User: How can a small helical protein grip a surface where aromatic rings and loop backbone lie among charged side chains? My target is an MmcQ-like protein, and the binder is a 92-residue minibinder.

Target: MNIQQLYEFCLSKKAVTEHFPFDEDTLVFKVGGKMFCLTSLKEWEKGTPALNLKGDPEKNEELRAEYEAINPGFHMNKTYWNTVDFNGDVSDKMMLELINHSYELIYKGLTKKLRDEIEKEAN

Starting binder: MKKISIEELRKRFKNSIADQISIQLYKLFKEVLKSEGDIESEAFKLMDMLDGLSEKQLEKVIKKLTKKYGKSGKKKMPKKEIEKIIEEIRNQ

Co-folded model of the target and the binder:
């Protein structure tokens, strides 16, 4: 999976926007003003692309134990965030599933009012 | 959807006032935070607390931290003090 495919997949989701909230290198996808996917453009250029994705603490521990490519989130809350490398034992299909899970977790954490507004605009 | 490149993504950064405010806050947190470990990680955690604040509220956080830091003679602040300021502004 390349950067264009990641970009298109993330933006295909309801109410997703792109941002650079920390520096000019860290691309962040948000839903409802909250981050669900972060990536370093420099690491893409180096051929070592990775994503920071949110997950449930117990599931995160299981994933880290099972996959070499899944590690505690770099510079993030390590209870809730993983760093997932592309060029390892995580398939592109599984990466898309992890992105979906991060998005859904963040989306469910939004206020009911904001979720209702998002659903109304999508219809 | 148009083809997107790393170069095009970086170009979009330069056109965002919201991103400029966020970057200013991240730099400010690193400057004022009393580090007890990895200052980058601690500042990153403070950025998580800004989720849901309006641009106007974010500007208030910048102003209040900058003023307090300057009045103290650039004395670093514990993380809890910064968190309290963020939450006070959130509740306005």
């Amino acid at each position: 999976m390349n950067i264009q495919q990641l970009y298109e997949f993330c933006l295909s989701k309801k109410a997703v926007t792109e941002h650079f909230p920390f520096d000019e290198d860290t691309l962040v996808f948000k839903v409802g003003g909250k981050m669900f996917c972060l990536t370093s453009l420099k690491e893409w250029e180096k051929g070592t692309p990775a994503l920071n994705l949110k997950g449930d603490p117990e599931k995160n521990e299981e994933l880290r134990a099972e996959y070499e490519a899944i590690n505690p989130g770099f510079h993030m809350n390590k209870t809730y965030w993983n760093t997932v490398d592309f060029n390892g034992d995580v398939s592109d299909k599984m990466m898309l599933e992890l992105i979906n899970h991060s998005y859904e977790l963040i989306y469910k954490g939004l206020t009911k009012k904001l979720r209702d507004e998002i659903e109304k605009e999508a219809n | 959807m148009k083809k997107i490149s790393i170069e095009e993504l970086r170009k979009r950064f330069k056109n965002s006032i919201a991103d400029q405010i966020s970057i200013q806050l991240y730099k400010l947190f690193k400057e004022v935070l009393k580090s007890e470990g990895d200052i980058e990680s601690e500042a990153f955690k403070l950025m998580d607390m800004l989720d849901g604040l309006s641009e106007k509220q974010l500007e208030k956080v910048i102003k209040k931290l900058t003023k307090k830091y300057g009045k103290s003679g650039k004395k670093k602040m514990p993380k809890k003090e910064i968190e309290k300021i963020i939450e006070e502004i959130r509740n306005q």

Reply: It has to cover nonpolar patches while finding partners for the polar groups it takes out of water. The structures and the effect of every swap are inferred from computation, not measured. Each round is compared with the parent sequence, the best design up to that point.

User: What does D19W do in the binder's second helix?

Reply: Predicted binding is weaker. The aspartate rests against target H19 and F20 and hydrogen-bonds to the F20 backbone. The variant cannot be placed reliably, so its contacts are unknown, but a bulky indole plausibly cannot replace that short polar link.

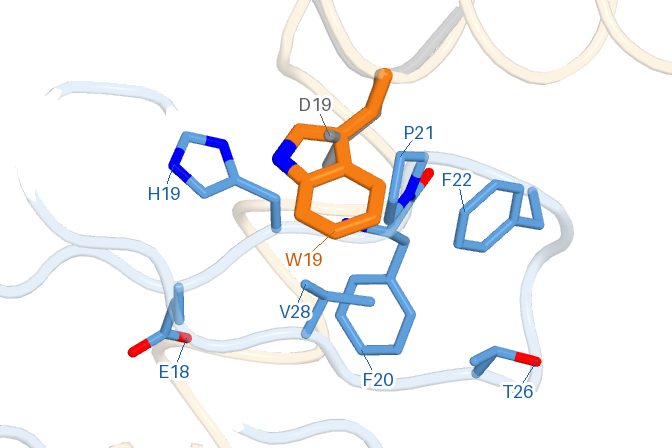
D19W, overlaid on the parent's pose, with the old side chain gray, the new one orange and target residues, including H19 and F20, blue. These views use one predicted model apiece and draw its polar contacts as dashes; a bond that most other predictions lack is treated as absent in the text.

User: And I23L, one turn along?

Reply: This swap is expected to reduce affinity. Isoleucine touches target F22 and D23 while its backbone hydrogen-bonds to that of target P21. Leucine yields no trustworthy binding arrangement, which leaves the cause uncertain.

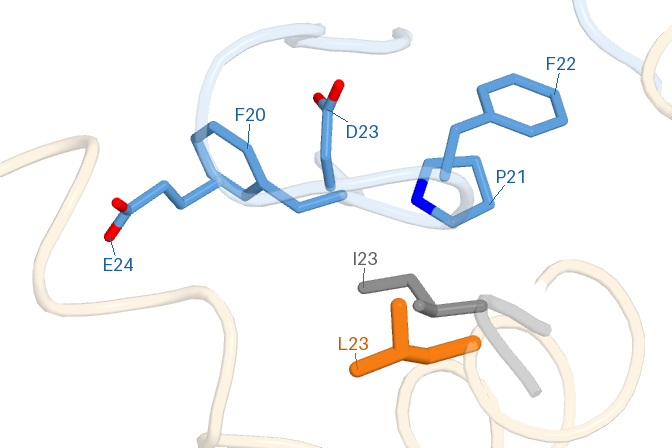
I23L beside target P21, F22 and D23.

User: What about I23S?

Reply: Predicted affinity increases, and S23 enters the parent sequence. Serine keeps the backbone bond to target P21 and trades isoleucine's packing for a hydrogen bond to the target F22 backbone. Binder R12 and F13 also gain packing against target E18 and D23, respectively. Either the smaller size or the new bond could be responsible.

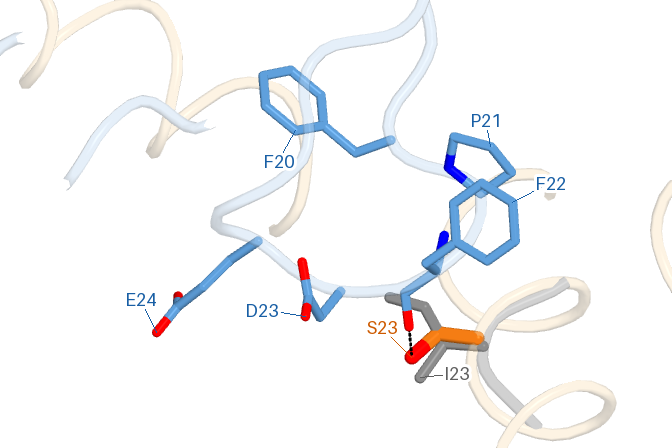
I23S along the target loop from F20 to E24.

User: How does E59K fare in the fourth helix?

Reply: It is predicted to be harmless, with no benefit, so E59 stays. Neither side chain keeps contact with the target, which probably explains why reversing the charge matters little.

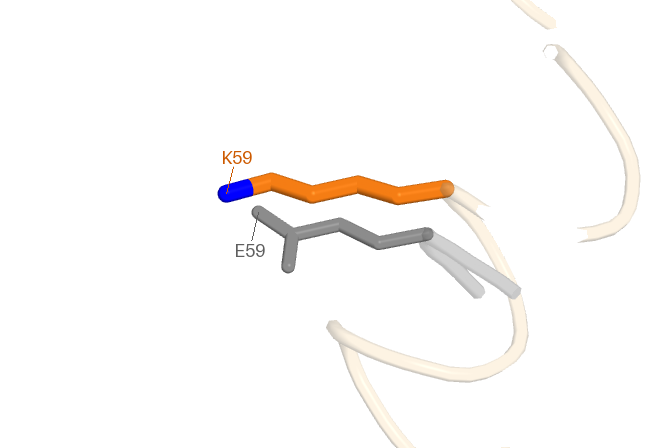
E59K, with no target residue near enough to show.

User: What comes of D48E in the third helix?

Reply: Predicted binding is much stronger, and the swap is carried forward. Aspartate simply lies against target M35, whereas glutamate forms a salt bridge with target K54 and a hydrogen bond with target W81. The extra methylene apparently brings the same charge within reach of both partners.

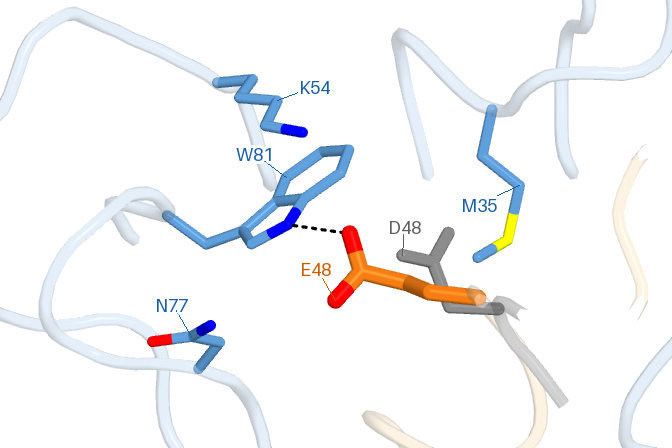
D48E among target M35, K54, N77 and W81.

User: Back in the second helix, what does S23A do?

Reply: Predicted affinity is about the same, and serine stays. Alanine retains the backbone bond to target P21 and touches target F22 without hydrogen-bonding to it. Taken with isoleucine and leucine, this suggests that small size matters more than the hydroxyl.

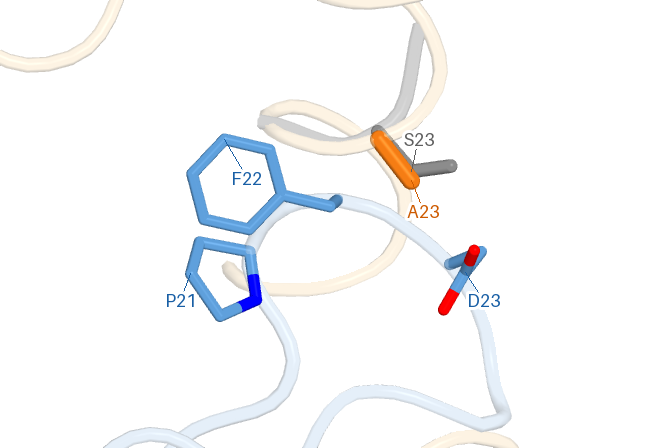
S23A next to target P21, F22 and D23.

User: And I4L, in the binder's opening loop?

Reply: No real change in affinity is expected, so I4 remains. Both isomers lean on target Y7. Leucine adds target Q4, but binder M1 and I6 lose some packing, perhaps offsetting that.

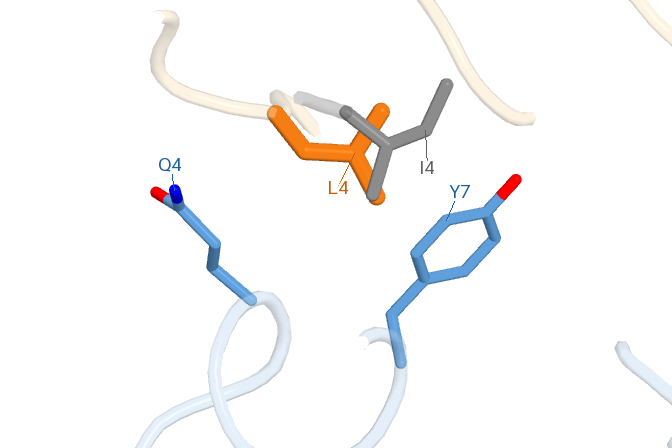
I4L with target Q4 and Y7.

User: What about K2G in that loop?

Reply: Predicted binding holds steady, and the parent sequence stands. Lysine only grazes target Q4, as does glycine, so the side chain seems to contribute little.

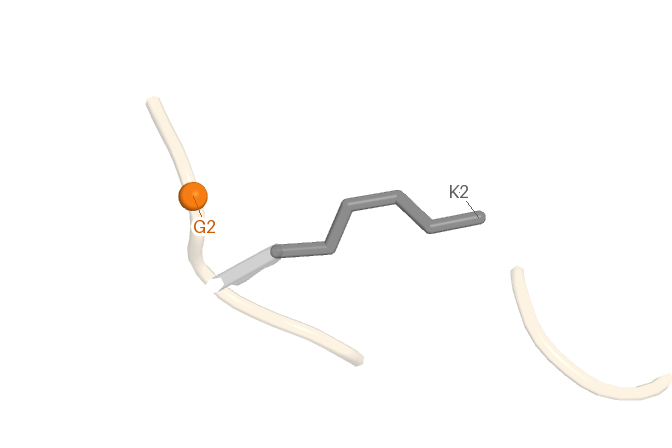
K2G, with the old binder overlaid on the new pose and no target residue within drawing range.

User: And K3G next door?

Reply: It is predicted to be neutral and is not kept. Lysine's packing against target Q4 gives way to glancing contact with target Q4 and E8, suggesting that this packing is dispensable.

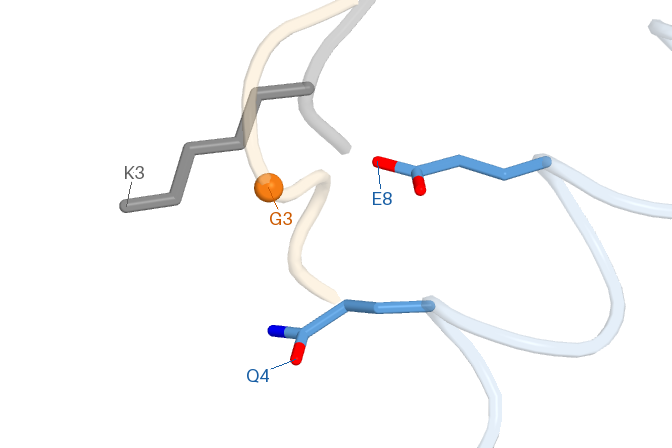
K3G near target Q4 and E8.

User: What happens with F44W in the third helix?

Reply: Predicted affinity decreases sharply, so F44 stays. Phenylalanine nestles among target F22, M35, M76 and W81, an aromatic and sulfur-rich setting suited to a nonpolar ring. Tryptophan keeps F22 and M76 and reaches target L38, but loses M35 and W81.

Its binder neighbours suffer too: S41 loses its hydrogen bond to the target M76 backbone, K45 its contact with target N77, and E48 its salt bridge with target K54. The larger ring probably disturbs how the whole helix sits.

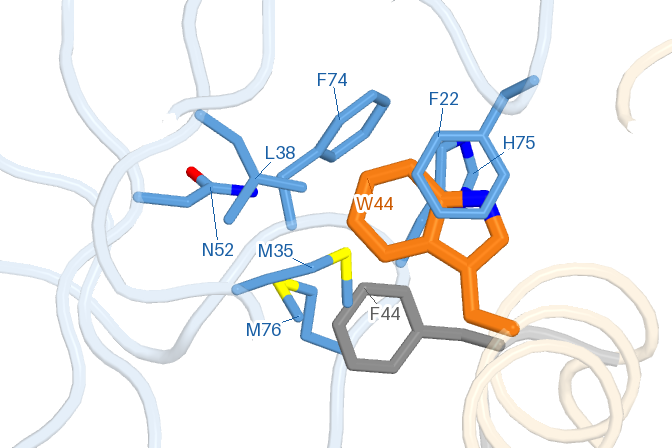
F44W surrounded by target residues including F22, M35, L38 and M76.

User: How about S22E in the second helix?

Reply: Predicted binding is essentially unchanged, and S22 remains. Glutamate preserves the contact with target P21 and adds a salt bridge to target K30. That pairing may only just repay the cost of pulling water off the charges.

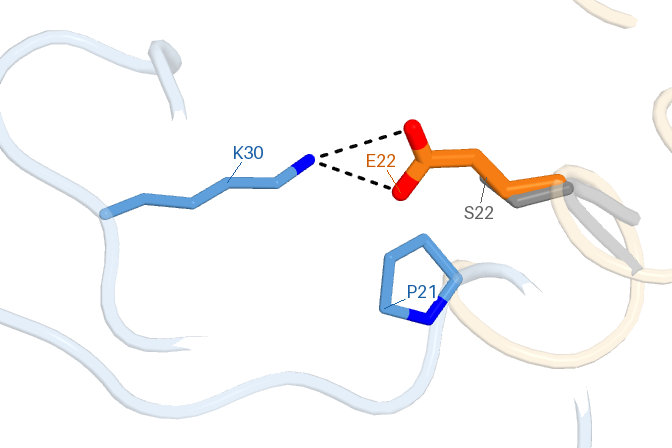
S22E with target P21 and K30.

User: What does D51E do, in the loop after the third helix?

Reply: It is expected to enhance affinity and joins the parent sequence. Aspartate touches target G33 and K34, while glutamate lies along target K34 and M35 and hydrogen-bonds to the M35 backbone. Longer reach is a likely reason, though new hydrogen bonds from binder K2 to target Q4 and binder S41 to target K78 may contribute.

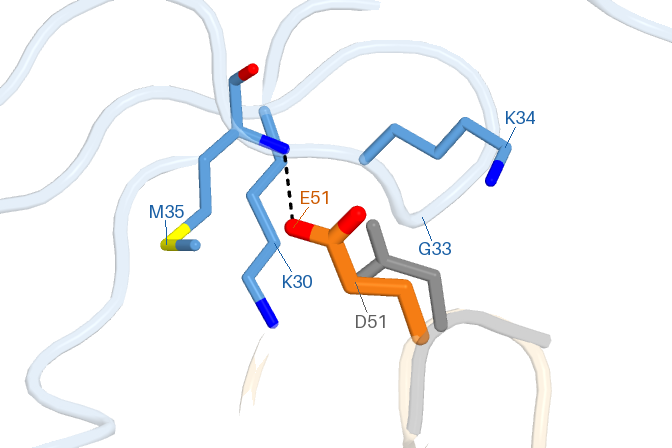
D51E beside target K30, G33, K34 and M35.

User: And L9M in the first helix?

Reply: Predicted affinity hardly moves, so leucine is retained. Both side chains sit against target Y7 and L41. Methionine also reaches target I3, while binder S41 loses its bond to target K78. This nonpolar patch seems to accept either shape.

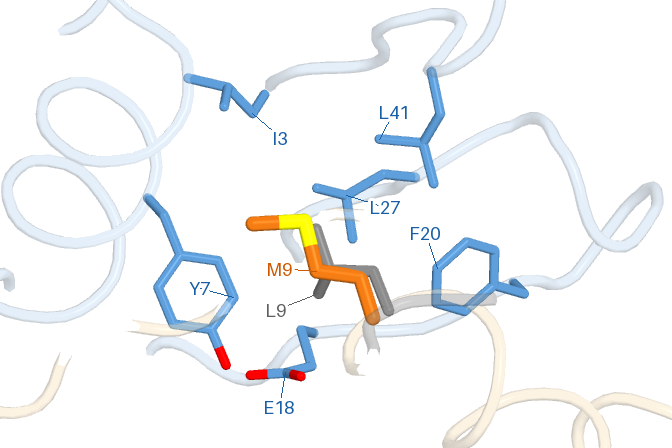
L9M facing target residues including I3, Y7 and L41.

User: What about M47V in the third helix?

Reply: The swap is predicted to be harmful and is dropped. Valine still touches target F22, as methionine does. Despite some new packing elsewhere, hydrogen bonds disappear between binder D38 and target H75, and between binder S41 and target M76 and K78. Short, beta-branched valine suits helices less well and may shift this one.

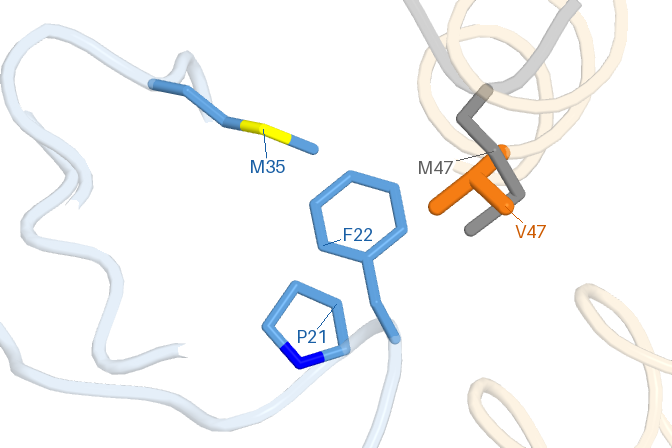
M47V near target P21, F22 and M35.

User: How does K2H fare in the opening loop?

Reply: Predicted binding is about level, and K2 stays. The backbone hydrogen bond from this position to target Q4 is replaced by faint contact with target Q4 and E8, so that bond appears to count for little.

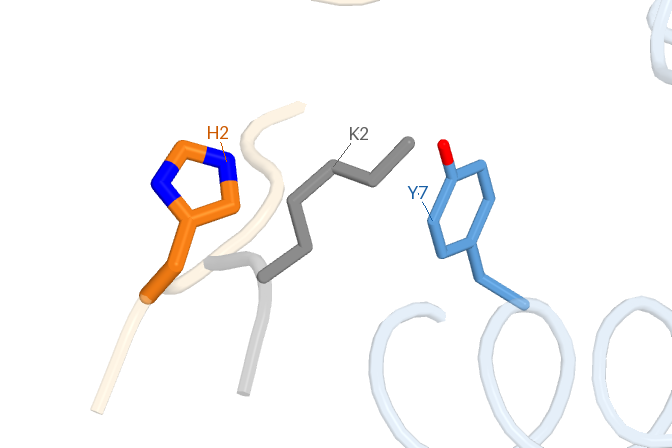
K2H with target Y7.

User: What does S23A do in the current parent sequence?

Reply: Again it is predicted to be harmless, without displacing serine. The backbone bond to target P21 persists, and packing replaces the hydrogen bond to target F22. Binder R10 loses touch with target L41, and binder S41 with target K78, at no evident cost.

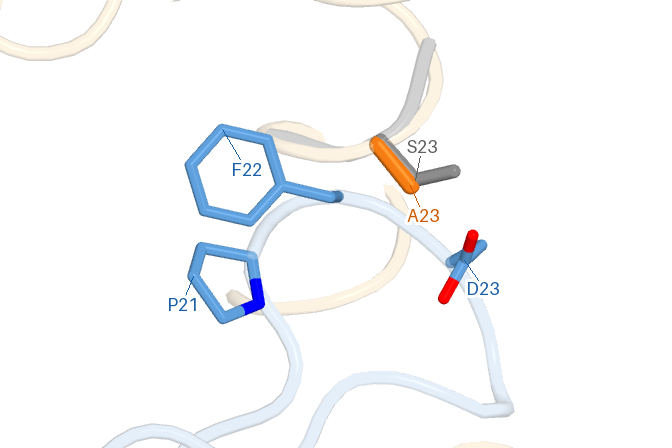
S23A against target P21, F22 and D23.

User: And E51K, in the loop after the third helix?

Reply: Predicted binding is weaker, so glutamate stays. Lysine finds no lasting partner, giving up the packing against target K34 and M35 and the bond to the M35 backbone. Its ammonium group cannot accept a hydrogen bond and may be repelled by target K34.

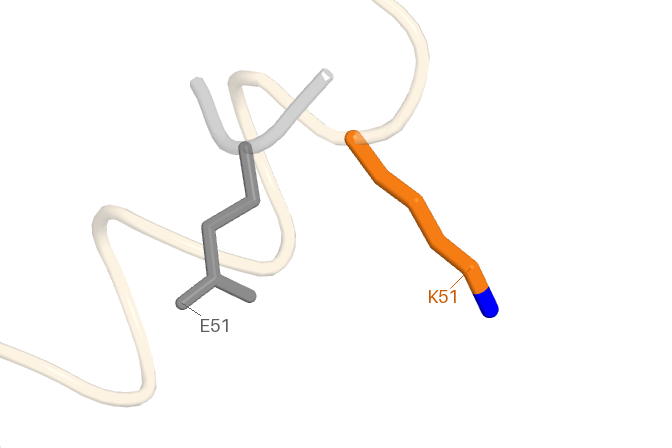
E51K, with the old binder overlaid on the new pose and no target residue close enough to draw.

User: Which design ranks highest overall?

Reply: The one carrying I23S, D48E and D51E. Its predicted binding is much stronger than the starting binder's, and its interface is modelled with confidence.

Final binder: MKKISIEELRKRFKNSIADQISSQLYKLFKEVLKSEGDIESEAFKLMEMLEGLSEKQLEKVIKKLTKKYGKSGKKKMPKKEIEKIIEEIRNQ

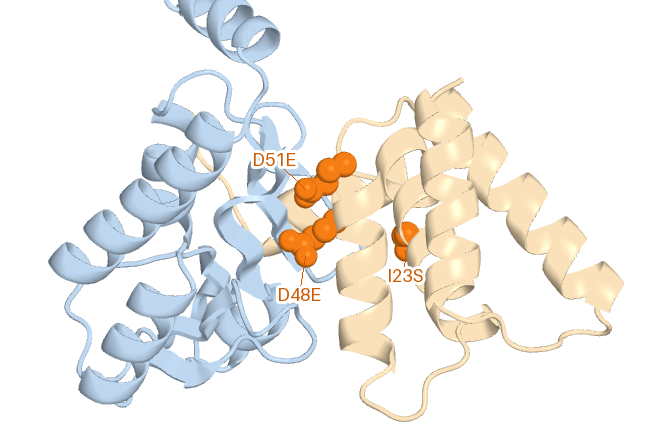
The final complex, with the target pale blue, the binder pale orange and the side chains from I23S, D48E and D51E as orange spheres.

User: So what does this target want from a binder?

Reply: The predictions favor a close fit around the target loop containing F20, P21 and F22. On the binder, that means aspartate at 19, a small residue such as serine or alanine at 23, phenylalanine at 44 and methionine at 47. They also favor glutamate over aspartate at 48, reaching target K54 and W81, and at 51, reaching the target M35 backbone.

The binder's first helix covers target Y7 and L41 with leucine or methionine at 9. Its R10 forms salt bridges with target D25 and E45, and its R12 with target E18, although no swap tests them. Binder positions 2, 3, 4, 22 and 59 tolerate the changes tried.

The predictions disfavor tryptophan at 19 and especially at 44, bulky aliphatic side chains at 23, valine at 47 and lysine at 51.